Designing a minibinder against a DUF6998 domain-containing protein

The target is a DUF6998 domain-containing protein from Rhodobacterales.

Target sequence: MPIFLDLPEAVNTLFEARADLETQFMGSGLKFTLDGKLVGDIGEAIASQAFDLEIIANNSPGIDALTADGKTVQIKATGNPKGAAHFRPNDTGAEFLIVLLLDYRNRRAEVVFNGPEAGVRAYLIENTTFTSQRSVSVSKLRTMQKGNLAAAQLPLILKTEA

Starting binder: QDFDFAEFERDEDGEYYIRFYKNGKELAVRLSEQQGRQLAEAAADDDDDFRFDELFANYNDVLDAFDRQLRRQQ

Here is the predicted structure of the unmutated complex.
């Protein structure tokens, strides 16, 4: 069963403002997509709250956060349901990987992957040398997630707010 | 109608490619200079959210062709 997290209200407000731009310039062909580093920051914020993580500032590539007991975590986010998680060869790698699919229209984030990053990284190098940016599709990550036992996942810390 | 993973490449002549993989098969798609620069900038800026479907107008057609090729090779 997929796990969904609520988007912060500020994110919902931001998406509505983007929709207003799209309406104002209807016919332009411009999409005003929320993408880039903003999406990454939103993903880190959501994951840090949901999994009780401490975001670490500009440290080694490939490590975004720590659990309370010091485990390393990489957090990736995309707004594209046909998108991917992207990995660079200079990333050191983390013990755990969280991948979120942000669904702004439905005001939620899907936890696409929660588990050991090592399994995903091993999959990336299985057929070739990891000397360039590699990507794993959201679809493939969902398939891999079905194999993650609960003990291999970061525990979800539910905080209910009205 | 999807891929398992992809690799962003630049060959010795400076031409840009994306190589898609699924079920042990691969498809290399040549990129325009503009598309390649966008991916290279995203990679250099450590941008975690770039979109293949924004780079290719025919992205779904490319993946559909890949799926058809995979079925013929079975």
């Amino acid at each position: 069963m997929p796990i969904f997290l609520d988007l912060p209200e500020a994110v919902n407000t931001l998406f509505e403002a983007r929709a207003d731009l799209e309406t104002q310039f209807m016919g332009s062909g411009l999409k005003f997509t929320l993408d880039g580093k903003l999406v990454g920051d939103i993903g880190e914020a959501i994951a840090s709250q949901a999994f009780d993580l401490e975001i670490i500032a500009n440290n080694s590539p490939g490590i975004d956060a720590l659990t309370a007991d010091g485990k390393t975590v990489q957090i990736k986010a995309t707004g594209n349901p046909k998108g991917a998680a992207h990995f660079r060869p200079n990333d050191t790698g983390a013990e755990f990987l969280i991948v979120l699919l942000l669904d702004y229209r439905n005001r939620r984030a899907e936890v696409v992957f929660n588990g050991p990053e090592a399994g995903v990284r091993a999959y990336l190098i299985e057929n070739t040398t990891f000397t360039s940016q590699r990507s794993v599709s959201v679809s493939k990550l969902r398939t891999m997630q079905k194999g993650n036992l609960a003990a291999a996942q970061l525990p979800l810390i539910l905080k209910t707010e009205a | 109608q999807d891929f398992d993973f992809a690799e962003f490449e630049r060959d010795e002549d400076g031409e840009y490619y994306i190589r898609f993989y699924k079920n042990g098969k691969e498809l290399a798609v040549r990129l325009s200079e503009q598309q390649g620069r966008q991916l290279a900038e995203a990679a250099a800026d450590d941008d975690d959210d770039f979109r293949f479907d924004e780079l290719f107008a025919n992205y779904n057609d490319v993946l559909d062709a890949f799926d058809r090729q995979l079925r013929r090779q079975q």

All structures and outcomes here are computed with a structural model, so they are plausible predictions that no experiment has checked.

1. What does Asp4Ala, in the binder's first strand, do to the starting design, our first reference? It is predicted to destabilize the complex severely. Asp4 makes a backbone-to-backbone hydrogen bond with target Ser137 and rests against target Lys140, whereas the variant cannot be placed reliably. Alanine could make the same backbone bond, so the side chain probably matters, perhaps through its negative charge near the lysine. The mutation is dropped.

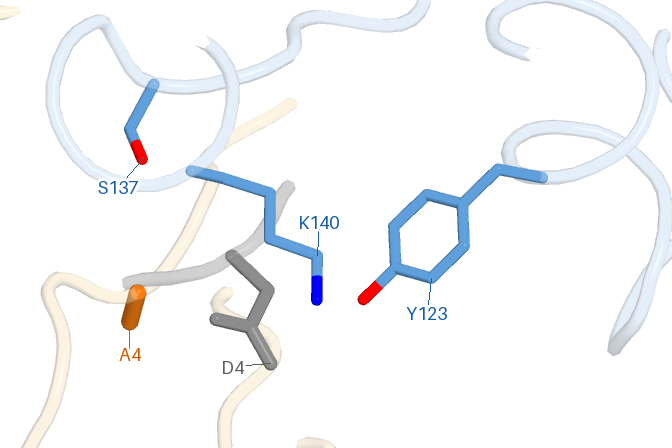
Asp4Ala is laid onto the reference pose, with the old side chain gray, the new one orange, and target Tyr123, Ser137 and Lys140 blue. Throughout, dashed lines are the polar contacts of just the one model drawn; the description keeps to bonds found in a majority of the models.

2. How does Asp46Glu+Asp48Leu+Phe50Gly fare, where a binder loop enters the second helix? Computed binding is about the same, and the reference stays. The aspartates' salt bridges to target Arg88 and Lys76 disappear, as does Phe50's packing against target His86 and Gln133. In a shifted pose, binder Leu48 lies against target His86, Phe87 and Arg88, and binder Asp49 takes over the Lys76 bridge. Gains may simply offset losses.

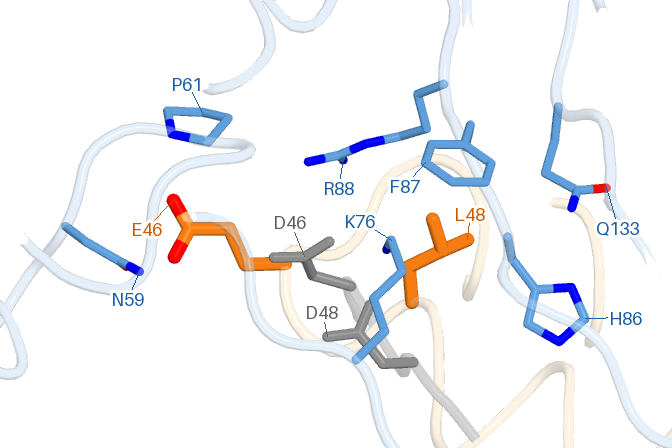
Asp48Leu and Asp46Glu are shown with target Asn59, Lys76, His86, Phe87 and Arg88.

3. What about a large aromatic side chain in the first strand, with Asp4Trp? The calculation strongly disfavors it, and it is discarded. No dependable pose remains to show the contacts with target Ser137 and Lys140. Since small and large replacements fare alike, the likelier cause is the loss of aspartate's chemistry rather than size alone.

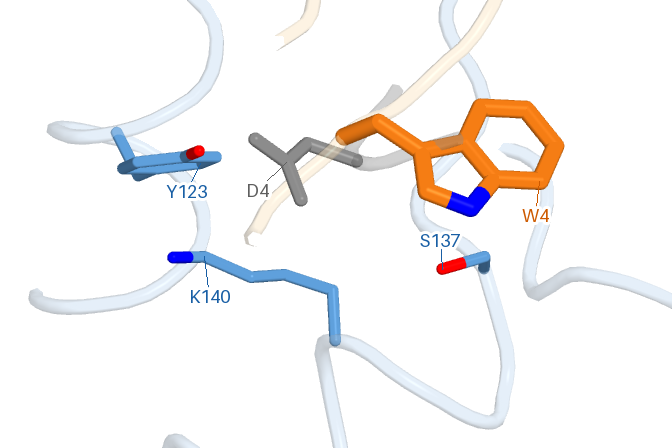
Asp4Trp is overlaid on the reference pose beside target Tyr123, Ser137 and Lys140.

4. What follows from Phe3Met+Asp4Asn+Glu7Arg+Arg51Gln, around the first strand and in the second helix? The modelled interaction gets much weaker, so the reference stands. Before the change, binder Phe3 touches target Ala84 and Ser137, Glu7 forms a salt bridge with target Arg134, and Arg51 meets target Asn80; afterward the binder's placement is uncertain. Removing Asp4's charge or putting a positive charge near that target arginine could contribute, but neither is isolated.

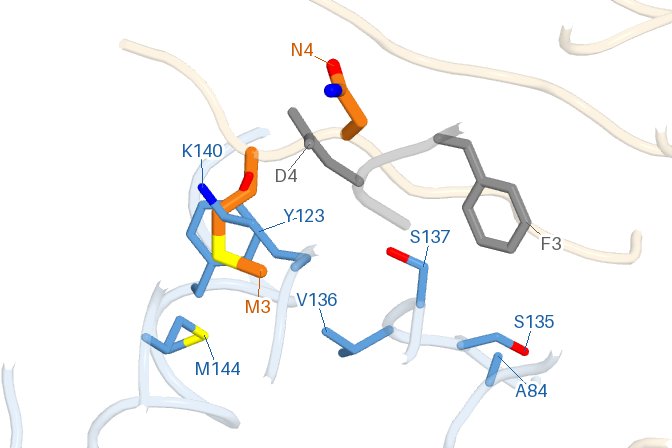
Asp4Asn and Phe3Met are laid onto the reference pose near target Ala84, Ser137 and Lys140.

5. Does Phe5Ile+Glu7Ile+Ala43Gln, in the first strand and first helix, change anything? Predicted stability hardly moves, and the set is not kept. Ile5 retains phenylalanine's contact with target Tyr123 and adds Leu124, a suitably hydrophobic patch. Ile7 still touches target Arg134 without the salt bridge, which suggests that bridge is dispensable. Binder position 43 trades a backbone hydrogen bond to target Arg88 for packing against Gln133.

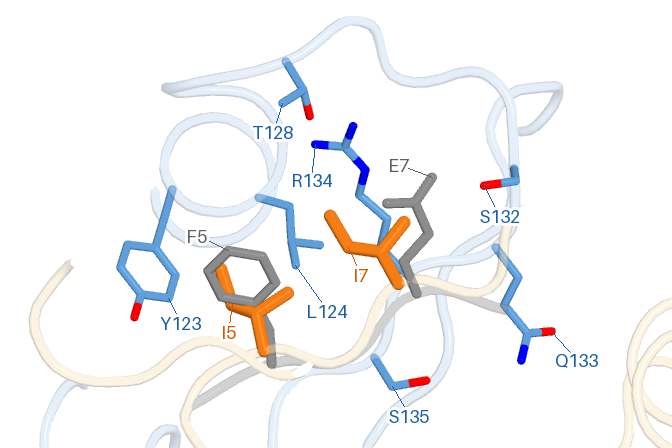
Phe5Ile and Glu7Ile appear with target Tyr123, Leu124 and Arg134.

6. What happens when Asp49Asn removes a charge from the loop before the second helix? The calculation has no real preference, so Asp49 remains. The aspartate only grazes target Gly36, Val39 and Ala77, and asparagine finds no lasting partner. Elsewhere, binder Phe52 gains contact with target Ala84 while binder Asp48 loses its bridge to target Lys76, plausibly an even exchange.

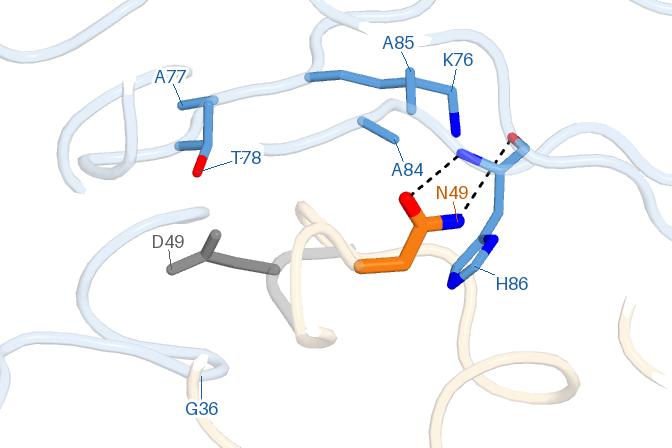
Asp49Asn is shown near target Gly36, Lys76, Ala77 and Ala84.

7. And Phe50Ala, which trims a ring from the second helix? Computed binding goes up, and this becomes the reference. Phe50 lies against target His86 and Gln133, whereas alanine sits by target Asp35 and Gly36. Binder Asp49 now touches target His86 and forms salt bridges with Lys76 and Arg88, although other contacts lapse, including binder Asp48's bridge. Removing the ring may let the acidic loop settle against these basic residues. Glycine brings no such gain in trial 2, but it is more flexible and comes with other mutations.

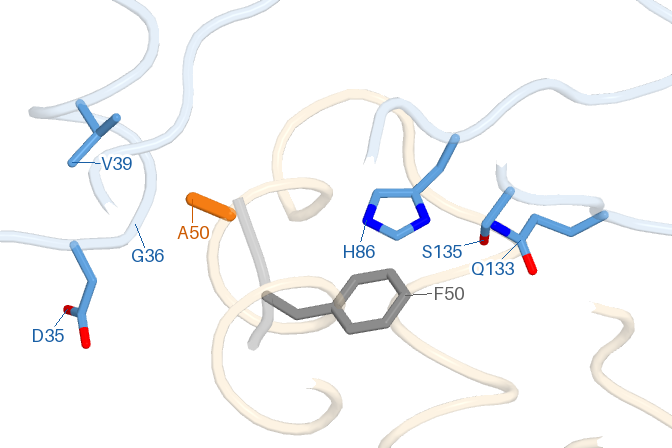
Phe50Ala is drawn with target Asp35, Gly36, His86 and Gln133.

8. How does the new reference respond to Asp4Tyr+Phe5Ile+Glu7Asn+Ala42Asp, in the first strand and first helix? Computed binding falls sharply, and the set is rejected. The reference has Phe5 against target Tyr123, Asn127 and Thr128, Glu7 paired with target Arg134, and Ala42's backbone bonded to target Arg88. The variant has no trustworthy pose. Earlier trials make the loss of binder Asp4 the leading suspect, without clearing the other mutations.

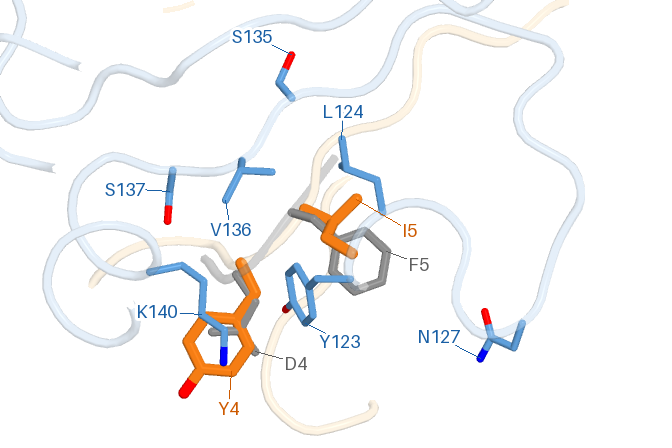
Asp4Tyr and Phe5Ile appear beside target Tyr123, Asn127, Ser137 and Lys140.

9. What does Asp53Leu, a swap from charged to hydrophobic in the second helix, bring? It is predicted to destabilize the complex, so Asp53 stays. The aspartate hydrogen-bonds to target Thr78 and the backbone of Ala84 while touching Gly83 and His86. Leucine reaches target Thr78 and Ala84 too, but its side chain cannot hydrogen-bond, which suggests this site prefers a polar partner. A new salt bridge from binder Asp4 to target Lys140 does not make up the difference.

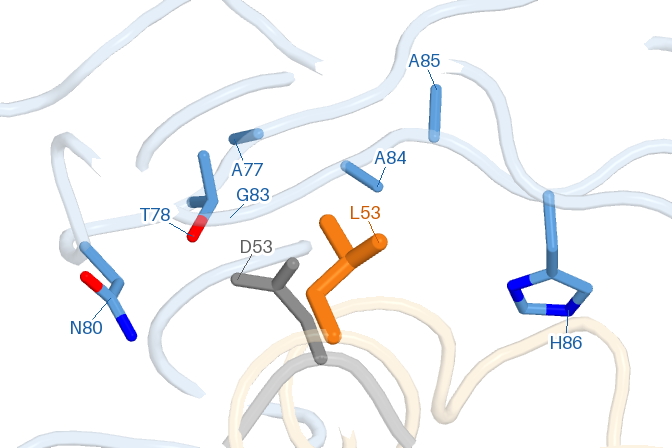
Asp53Leu is shown among target Thr78, Gly83, Ala84 and His86.

10. Where does Gln1Glu+Ala42Val+Asp53Trp lead, altering the binder's tip and both helices? The modelled interaction gets weaker, and the reference is unchanged. Trp53 leans on target Ala84, His86 and Ser135 without aspartate's hydrogen bonds. Val42 loses the backbone bond to target Arg88, and binder position 1 only brushes the target either way. The result agrees with trial 9, though tryptophan's share is unknown.

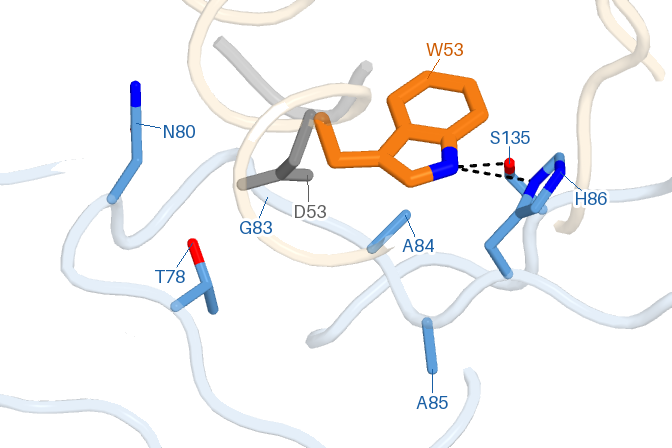
Asp53Trp is drawn with target Thr78, Ala84, His86 and Ser135.

11. What of Phe3Arg+Asp4Ser+Phe8His+Ala44Leu, around the first strand and in the first helix? This set is heavily disfavored by the calculation and is dropped. In the reference, the backbones of Phe3 and Asp4 bond to target Ser137, that of Phe8 bonds to target Ser132, and Ala44 has no stable partner. The variant's position is unresolved. Disturbed strand pairing is a reasonable guess, with binder Asp4 again replaced.

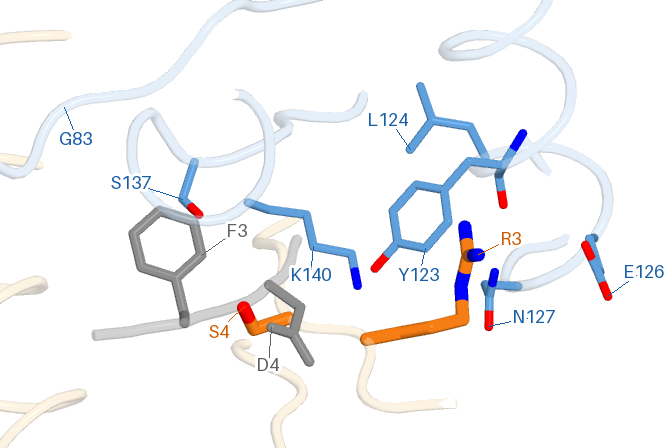
Phe3Arg and Asp4Ser are overlaid on the reference pose with target Tyr123, Ser137 and Lys140.

12. Does lengthening an acid in the second helix, with Asp64Glu, matter? Computed binding stays roughly level, and the mutation is not adopted. Asp64 forms a salt bridge with target Lys82, which glutamate only skims. That bridge therefore seems to contribute little, as is common for charge pairs exposed to water.

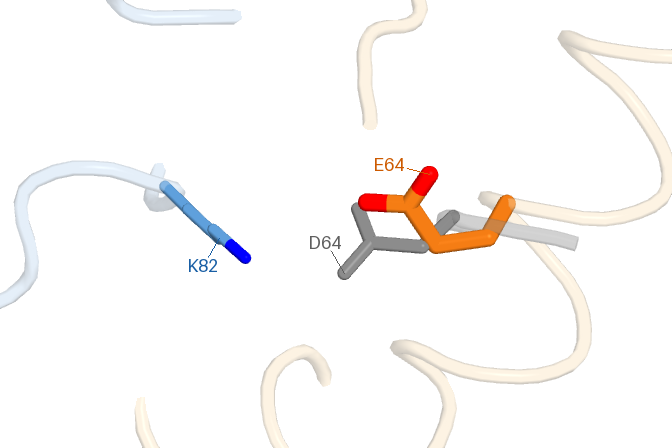
Asp64Glu is shown with target Lys82.

13. How does Phe5Leu+Asp53Arg+Asp64Asn, in the first strand and second helix, compare? Computed binding goes down, so the reference holds. Leu5 keeps target Tyr123 but exchanges Asn127 and Thr128 for Arg134. Arg53 touches target His86 without aspartate's hydrogen bonds, Asn64 loses target Lys82, and binder Asp49 loses its bridge to target Lys76. Given trial 9, replacing Asp53 probably explains some of the decline.

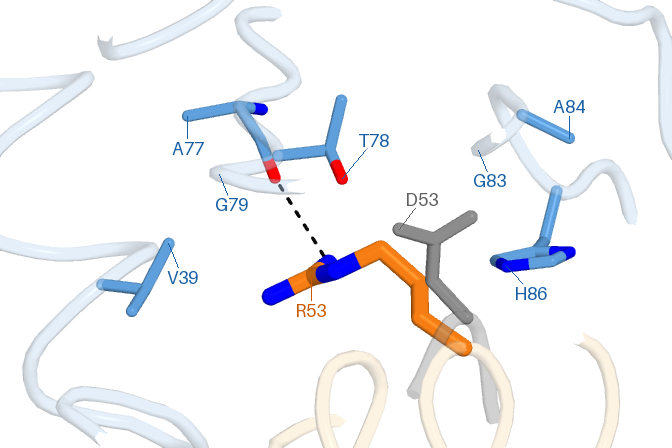
Asp53Arg appears among target Thr78, Gly83, Ala84 and His86.

14. What is the effect of Asn60Val, a polar-to-hydrophobic change in the second helix? It is predicted to stabilize the complex and joins the reference. Both side chains rest against target Lys82, and valine may better suit the hydrocarbon stretch of that lysine. Binder Glu54 also gains contact with target Asp35, while binder Asp49 leaves target His86. These small changes do not clearly explain the gain.

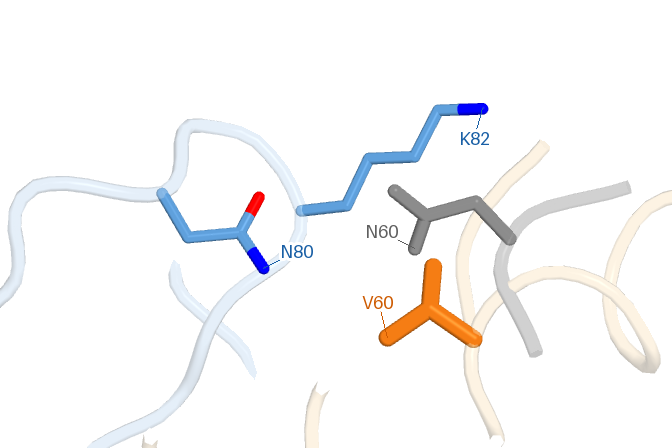
Asn60Val is drawn beside target Asn80 and Lys82.

15. What comes of Phe3Asn+Phe5Leu+Asp53Asn+Phe56Glu, around the first strand and in the second helix? The modelled interaction becomes far weaker, and the set is discarded. In the reference, Phe3 covers target Ser137, Phe5 meets target Tyr123 and Leu124, Phe56 meets target His86 and Ser135, and Asp53 hydrogen-bonds to target Thr78 and His86. No convincing pose survives, even with Asp4 intact. Losing so much aromatic packing along with Asp53's charge may be too much at once.

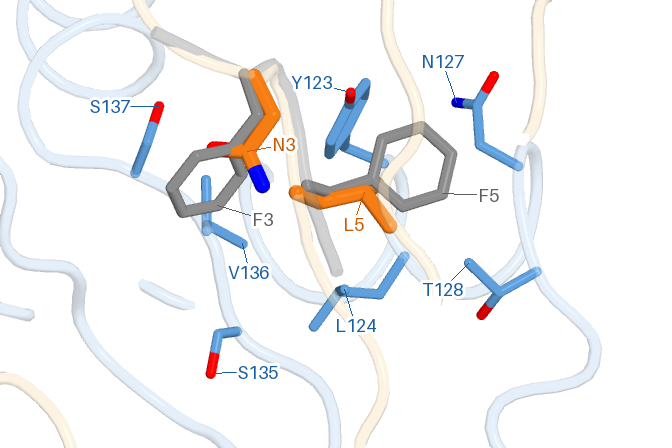
Phe5Leu and Phe3Asn are laid onto the reference pose near target Tyr123, Leu124 and Ser137.

16. How about Glu9Asp+Ala50Asn+Ala57Val, in the first strand and second helix? The calculation favors the set, making it the reference. Where Glu9 only grazes target Ser132, the shorter Asp9 hydrogen-bonds to it and forms a salt bridge with target Arg134. Val57 makes fuller contact with target Asn80 than alanine does. Asn50 keeps target Val39 but leaves Gly36, whose backbone now bonds to binder Glu54. The added contacts may outweigh binder Asp49's lost bridge to target Lys76, but no mutation can be credited alone.

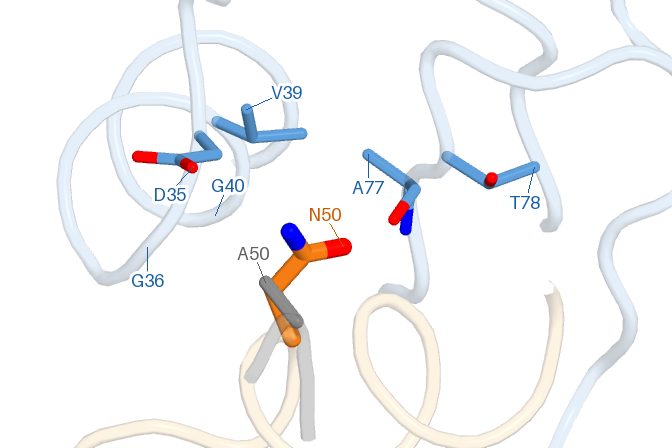
Ala50Asn is shown with target Asp35, Gly36 and Val39.

17. What does Glu26Ser+Phe56Leu+Asn58Gln+Arg71Glu do, in the third strand and second helix? The modelled interaction gets stronger, and the set is carried forward. Binder positions 26, 58 and 71 have no persistent target contact before or after, and Leu56 merely brushes target Ser135, giving up phenylalanine's packing there and on His86. Meanwhile, binder Phe5 gains target Leu124, and binder Glu7 exchanges target Arg134 for hydrogen bonds to Ser132 and the Thr129 backbone. The mutated residues' own contacts do not explain the result, so the effect may be indirect.

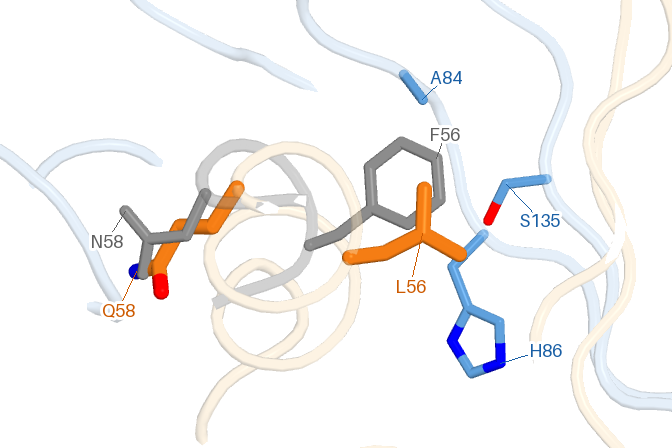
Phe56Leu and Asn58Gln appear with target Ala84, His86 and Ser135.

The best design overall comes from trial 17, with computed binding far above that of the start. It carries Glu9Asp+Glu26Ser+Phe50Asn+Phe56Leu+Ala57Val+Asn58Gln+Asn60Val+Arg71Glu.

Final binder: QDFDFAEFDRDEDGEYYIRFYKNGKSLAVRLSEQQGRQLAEAAADDDDDNRFDELLVQYVDVLDAFDRQLERQQ

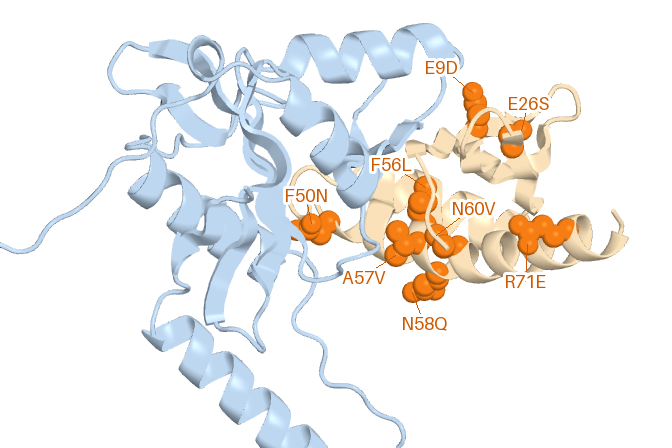
The whole final complex shows the target in pale blue and the binder in pale orange, with side chains that differ from the start as orange spheres.

What does this target want from a binder? The predictions favor a strand whose backbone at positions 4, 6 and 8 pairs with target Ser137, Ser135 and Gln133. Along it, they favor aspartate at 4, beside target Lys140. The best design also keeps Phe3, a hydrophobic residue at 5 against target Tyr123 and Leu124, and hydrogen-bond acceptors at 7 and 9 for the target loop from Thr129 to Ser132.

Around the second helix, the predictions favor alanine or asparagine at 50, aspartate at 53 for hydrogen bonding near target His86, and valine at 60. Binder Asp46 pairing with target Arg88, Phe52 against target His86 and Gln133, and Val57 against target Gly83 add to the modelled interface, though none is tested alone. The calculations argue against replacing Asp4, putting hydrophobic or positive side chains at 53, and changing the interface phenylalanines and Asp53 together.